# Nanobody variants against a Streptomyces DUF222 protein

The target is a DUF222 domain-containing protein from Streptomyces, possibly represented here by a single domain.

Target sequence: MIEHVNESRPLSRLDMLRFARRVVEQQAARQLALIDRWISDEERRETGRRTAEARRERAADWLIQHGLNRTNVDAVHVGDCWVAKKSGRCRPVSREQAVEALRQQVPACPHCRPDTALGVLD

The binder is a 122-residue nanobody with this starting sequence: EVQLVESGGGLVQPGGSLRLSCAASGFVFATYDMGWFRQAPGQEREFVAWIDDRDGSTYYSDSAKGRFTISRDNAKNTVYLQMNSLKPEDTGVYFCAKGYHGSDGGYDVDSWGQGTQVTVSS

Computed backbone of the complex, before any changes:
């Protein structure tokens, strides 16, 4: 029988099913690895949202306003500045961060005068 | 102009250590979050570590926890990644990232460095 030559034996149905199972396992492992990377990235984003929420609960005394491209800081504000509220591009900062921004020549908002409130005269 | 310049990459044996640095300029460093991402050939860029601008809170991917440490020195405008117990799967190009908290509470990257190659092999 051709099927019983040891080294040239045709693949059995069991051999083929076992091979098919291994292929599925390998494909699933690749897909799971991709999903795991996406989960990790989303966990970072979720942690960032919780951090931002906690910073808001601590009530910011100072804000920085960034430009449309978000790579630049355009102004420093006091935390309750109405101009900052209208802009929508503000985020909370500490007193030390606000002072450092003013020292690096970021403009102080002329309406809320954080430079005066912080004792930083330009 | 925002510049992020990574250094400290190289070839290292498994179990070894490397310290990456990212020198930043062109923005008020103390008012932005900083992070590290990596990319292996044929893969999407993946999150490694992140450090908050206000309180210095740190966040890590599951693969980095316990082995990698992100830190920053605002006086030197530099962020670091200390990588210990390196494994072949850590091989890739490591990118410095500059980011911020959006008004929606998420973290976003607004600028990337050019990357530094880390290769872990015997």
């Amino acid at each position: 029988m051709i099927e019983h030559v040891n080294e040239s034996r045709p693949l059995s149905r069991l051999d083929m099913l076992r091979f098919a199972r291994r292929v599925v396992e390998q494909q699933a492992a690749r897909q799971l690895a991709l999903i795991d990377r996406w989960i990790s990235d989303e966990e970072r984003r979720e942690t960032g949202r919780r951090t931002a929420e906690a910073r808001r609960e601590r009530a910011a005394d100072w804000l920085i306003q960034h430009g449309l491209n978000r790579t630049n800081v355009d102004a420093v504000h006091v935390g309750d500045c109405w101009v900052a509220k209208k802009s929508g591009r503000c985020r909370p900062v500490s007193r030390e961060q606000a002072v450092e921004a003013l020292r690096q020549q970021v403009p102080a908002c002329p309406h809320c005068r954080p430079d005066t409130a912080l004792g930083v005269l330009d | 102009e925002v510049q992020l310049v990574e250094s400290g990459g190289g070839l290292v044996q498994p179990g070894g250590s490397l310290r990456l640095s990212c020198a930043a300029s062109g923005f008020v460093f103390a008012t932005y979050d900083m992070g590290w991402f990596r990319q292996a050939p044929g893969q999407e860029r993946e999150f490694v570590a992140w450090i908050d601008d206000r309180d210095g809170s740190t966040y890590y991917s599951d693969s980095a926890k316990g082995r990698f440490t992100i830190s920053r020195d605002n006086a030197k405008n530099t962020v670091y990644l200390q990588m210990n117990s390196l494994k072949p799967e850590d091989t890739g190009v490591y990118f410095c990232a500059k980011g911020y908290h959006g008004s929606d509470g998420g973290y976003d990257v607004d600028s990337w460095g050019q990357g530094t190659q880390v290769t872990v092999s015997s």

The site on the target combines an arginine-rich helical stretch (R37 to R56), strand and loop residues from I64 to V73 and from R91 to S94, and a helical patch from Q97 to Q104. Numbering is sequential along each chain and follows no antibody scheme. Nothing here is measured: all structures and effects on binding are computed.

Mutations always refer to the binder. Each mutant is made from, and compared with, the best design so far, called the parent sequence. The starting design has no reliably predicted position on the target.

## 1. Y32Q+D104W

Y32Q+D104W appears detrimental to predicted binding. It removes an aromatic ring from CDR1 and replaces a CDR3 acid with a bulky indole. Neither parent nor mutant is placed reliably, so contacts cannot explain the result.

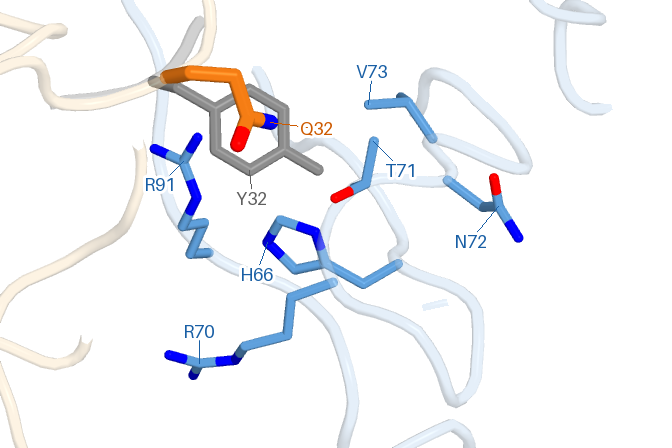
Y32Q near target H66, R70 and T71, with the old side chain gray, the new one orange and target residues blue. Here and below, any dashes link polar atoms that lie close in one sampled model; the text counts only contacts that most of the models share.

## 2. K98N+D108W

The K98N+D108W variant, modelled with the target, is seemingly a weaker binder. CDR3 loses both a positive and a negative charge, but the complex remains too uncertain to interpret.

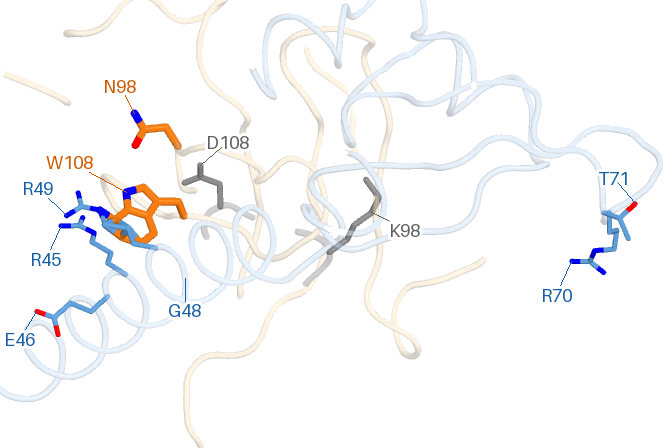
K98N and D108W, shown with target R45, R49, R70 and T71.

## 3. T31Q+D52W

Our model suggests that T31Q+D52W hinders recognition of the target. Losing a CDR2 acid could be costly beside so many arginines, although there is no dependable geometry to support that idea. The starting design remains the parent sequence.

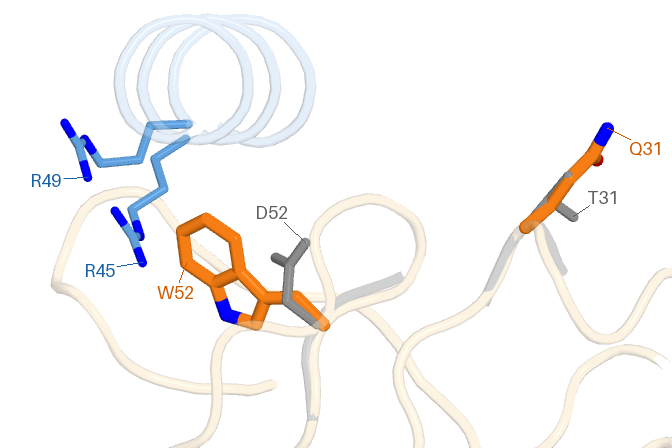
T31Q and D52W with target R45 and R49, the old binder overlaid on the new pose.

## 4. T31I+D53S

The predicted effect of T31I+D53S on binding is strongly favorable. The nanobody now takes a well-defined position. In CDR1, I31 rests against target I64, V73 and Q97, and its backbone hydrogen-bonds to target R91. In CDR2, S53 hydrogen-bonds to target Q97 through both backbone and side chain.

Isoleucine plausibly suits this hydrophobic patch better than threonine, while serine offers the glutamine a small, neutral partner. Their contributions cannot be separated, and both enter the parent sequence.

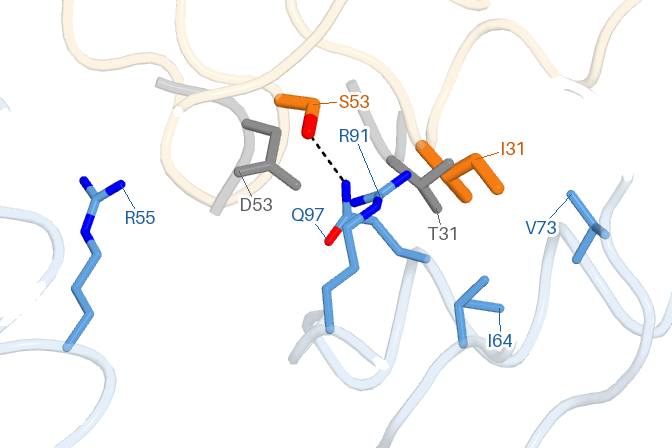
T31I and D53S beside target I64, V73, R91 and Q97.

## 5. H101L+D108E

Under H101L+D108E, the interface is expected to be about as strong as before. In CDR3, H101 only grazes target R55, whereas L101 lies against target G48, T51 and A52. E108 preserves the salt bridge that D108 makes to target R70.

Elsewhere, binder G105 and D110 gain contacts, but binder D55 loses its salt bridge to target R55, and binder Y32 and K98 lose hydrogen bonds. Gains and losses may cancel. Neither mutation is kept.

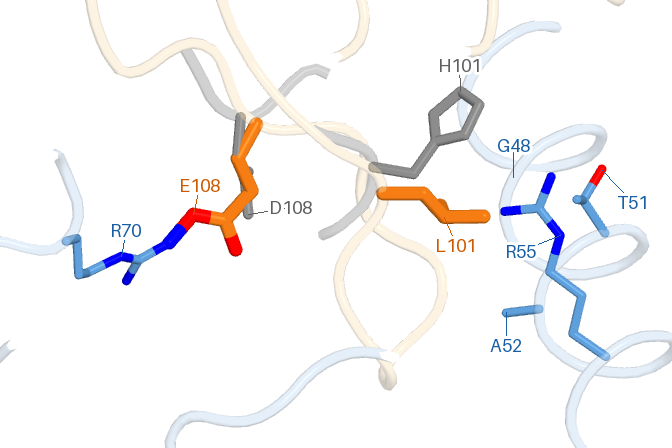
H101L and D108E with target G48, T51, A52, R55 and R70.

## 6. V28H+K98D

With V28H+K98D, predicted binding suffers greatly. In the parent, V28 contacts target Q104 and K98 hydrogen-bonds to target T71, while the mutant has no trustworthy placement. The polar ring in CDR1, the charge reversal in CDR3, or both could be responsible.

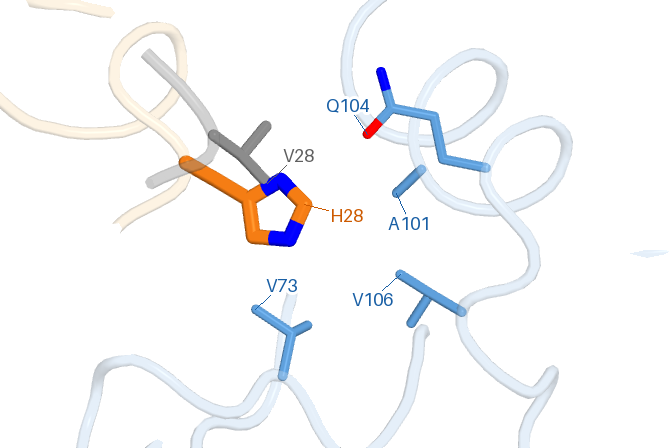
V28H near target V73, A101, Q104 and V106.

## 7. S53P+Y59H

S53P+Y59H appears highly detrimental to modelled binding. The nanobody's position again becomes uncertain. Proline lacks serine's hydroxyl and backbone NH, so it may disrupt the hydrogen bonding to target Q97. Binder Y59 only brushes target T51 in the parent, though its replacement may also matter.

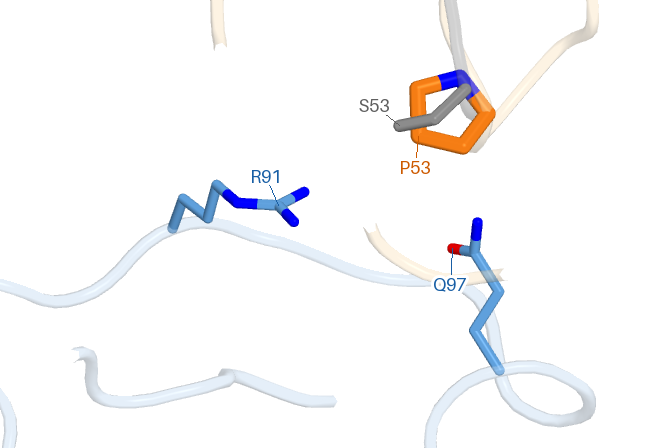
S53P beside target R91 and Q97.

## 8. R54W+H101L

Modelled in complex with the target, R54W+H101L is seemingly a stronger binder. In CDR2, R54 lies on target P92 and V93 but brings its positive charge close to target R55. W54 keeps that packing and also rests against R55, probably relieving repulsion. L101 extends across target G48, T51, A52 and R55.

The gain comes despite the loss of the salt bridge from binder D108 to target R70. H101L gives no net benefit in mutant 5, which hints at R54W as the cause without isolating it. Both mutations are carried forward.

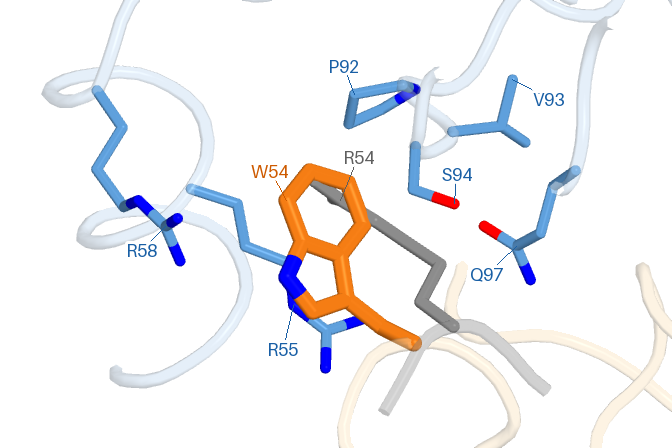
R54W with target R55, P92, V93 and S94.

## 9. W54L+Y59P+L101A

Our model suggests that W54L+Y59P+L101A enhances recognition of the target. L54 retains the tryptophan's contacts with target R55, P92 and V93 and adds S94, so an aromatic ring seems unnecessary. P59 sits against target R44, whereas Y59 meets target T47. A101 gives up the leucine's helix contacts and only skims target R91, suggesting that this packing is dispensable.

In the binder framework, V2 now reaches target T71 and D62 hydrogen-bonds to target S40. All three mutations join the parent sequence, with their individual effects unresolved.

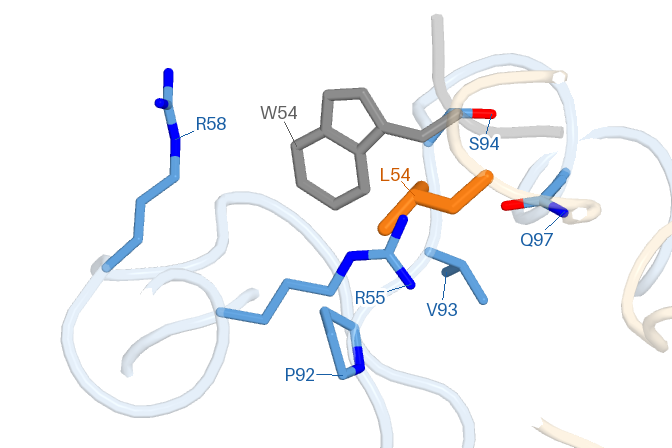
W54L with target R55, P92, V93 and S94.

## 10. I31L+G105R

The computed effect of I31L+G105R on binding is strongly unfavorable. L31 keeps the isoleucine's partners and adds target A101, so its contacts do not explain the drop. In CDR3, G105 lightly touches target R44, R45, G48 and R49, while R105 only grazes R45. A long, positive side chain probably fits poorly beside this basic helix. Binder D55 also loses its salt bridge to target R55.

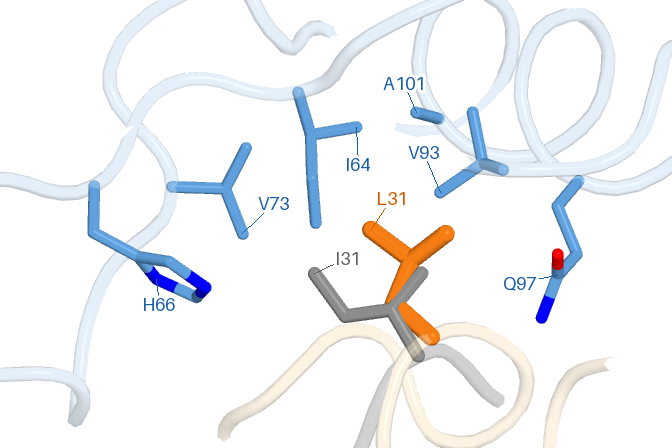
I31L among target I64, V73, Q97 and A101.

## 11. V28I+Y32T+L54G

Under V28I+Y32T+L54G, the interface is predicted to become much weaker. Binder Y32 lies against target H66 and T71 and hydrogen-bonds to the backbone of R70 and T71, but the shorter T32 makes no lasting contact. G54 gives up the leucine's packing and scarcely reaches target Q97. I28 keeps target Q104 and trades A101 for V73. The truncations are the likelier causes, and new salt bridges elsewhere do not compensate.

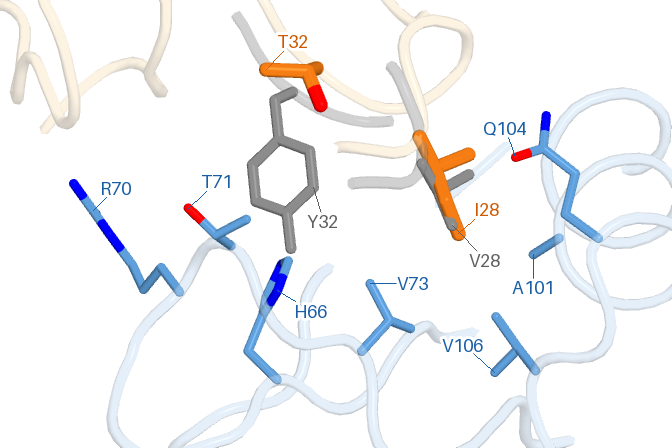
V28I and Y32T with target H66, R70, T71, V73 and Q104.

## 12. P59Y+Y100A+G105Y

As for P59Y+Y100A+G105Y, predicted binding suffers heavily. In CDR3, Y100 hydrogen-bonds to target H66 and nestles against H66, R70 and R91, whereas A100 retains only R70. Y59 loses the proline's contact with target R44, and Y105 meets target R70 instead of the helix. The whole nanobody shifts and binder Y32 loses contacts too, so the cause is hard to localize.

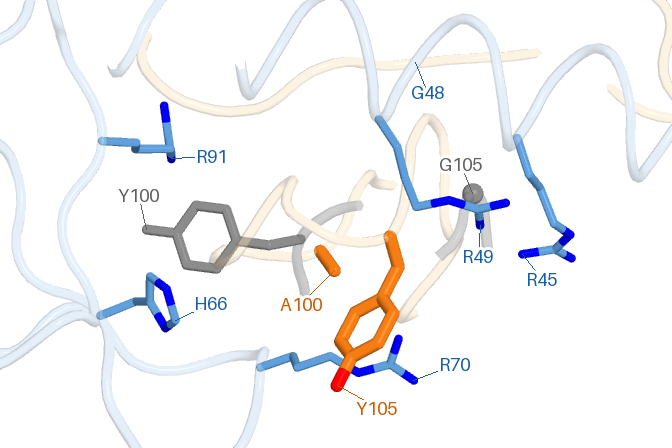
Y100A and G105Y with target R45, R49, H66, R70 and R91.

## 13. Y32F+Y100R+G102A

Y32F+Y100R+G102A appears very detrimental to computed binding. F32 contacts target H66 and V73 but, lacking a hydroxyl, loses the hydrogen bonds to the target loop backbone. R100 still bonds to target H66, yet places a positive charge near target R91. A102 loses the glycine's faint contact with target A52. The missing hydroxyl and charge repulsion are both plausible causes.

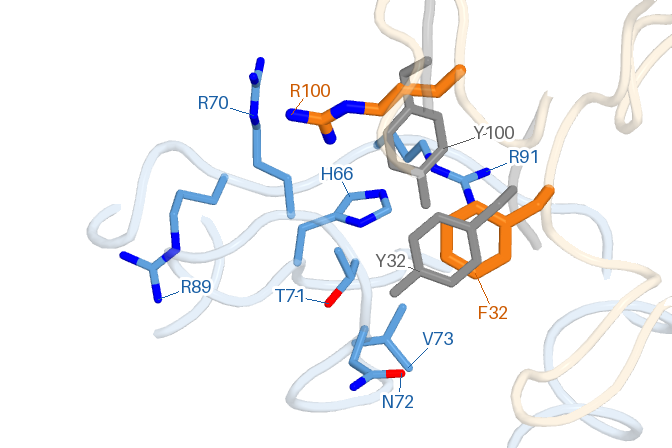
Y32F and Y100R beside target H66, R70, T71 and R91.

## 14. G26L+S53M

The modelled G26L+S53M variant is seemingly a far weaker binder. M53 keeps the backbone hydrogen bond to target Q97 but loses the one made by serine's hydroxyl. G26 just touches target T71, while L26 finds no stable partner, and binder Y107 loses its hydrogen bond to target R44. The result fits a preference for serine at binder position 53, although lost glycine flexibility in CDR1 could also contribute.

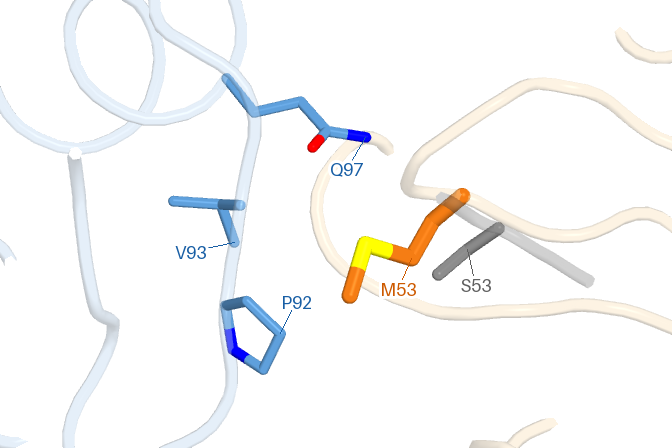
S53M near target P92, V93 and Q97.

## 15. V28N+A30H+Y107F

Our model suggests that V28N+A30H+Y107F severely hinders recognition of the target. In the parent, V28 rests on target A101 and Q104, the A30 backbone hydrogen-bonds to target Q97, and Y107 hydrogen-bonds to target R44. Added polarity, added bulk and a missing hydroxyl could respectively disturb these contacts, but the mutant's placement is too uncertain to tell. The parent sequence stands.

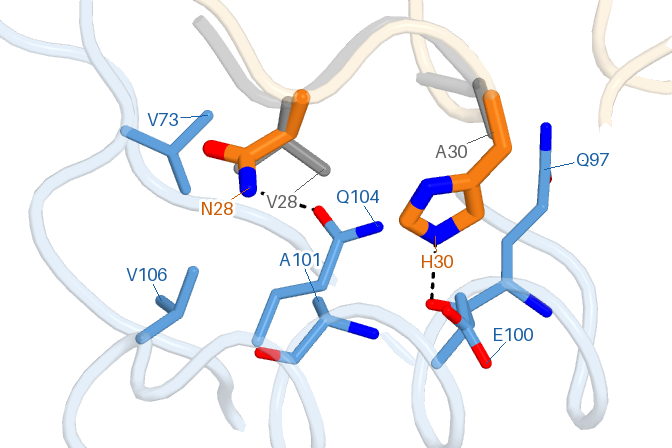
V28N and A30H with target Q97, E100, A101 and Q104.

## The best design

Mutant 9 is the best overall, with far better predicted binding than the start and a confidently modelled interface. Relative to the start, it carries T31I+D53S+R54L+Y59P+H101A.

Final sequence: EVQLVESGGGLVQPGGSLRLSCAASGFVFAIYDMGWFRQAPGQEREFVAWIDSLDGSTPYSDSAKGRFTISRDNAKNTVYLQMNSLKPEDTGVYFCAKGYAGSDGGYDVDSWGQGTQVTVSS

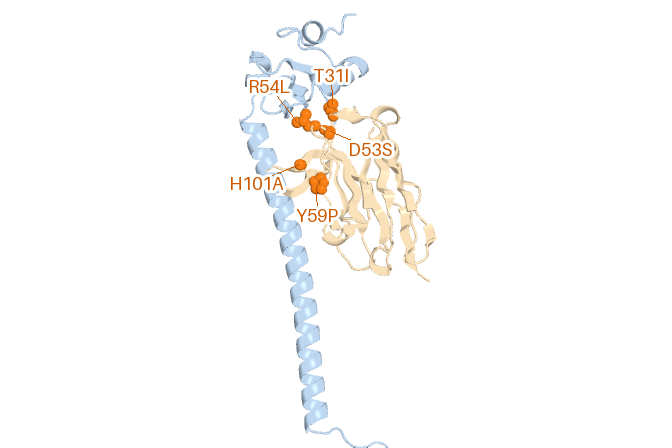
The whole final complex, with the target pale blue, the binder pale orange and side chains that differ from the start as orange spheres.

## What this target wants from a binder

Every mutant combines mutations, so preferences at single positions are inferences. The predictions favor binder I31 on the hydrophobic patch at target I64 and V73, together with a small hydroxyl side chain, S53, facing target Q97. At binder position 54 they favor an uncharged, hydrophobic residue such as leucine over target P92 and V93.

They also favor keeping binder Y32 and Y100, which combine ring packing with hydrogen bonds around target H66, R70 and T71. Acidic binder residues complement the basic surface, with D52 and D55 pairing with target R55 and D110 with target R70. Binder V28, P59, K98 and Y107 supply supporting contacts, while position 101 can be small.

The predictions argue against positive charge at binder positions 54, 100 and 105, each close to target arginines. They likewise disfavor designs that replace either central tyrosine, strip position 54 to glycine, enlarge G105, or put proline or methionine at position 53.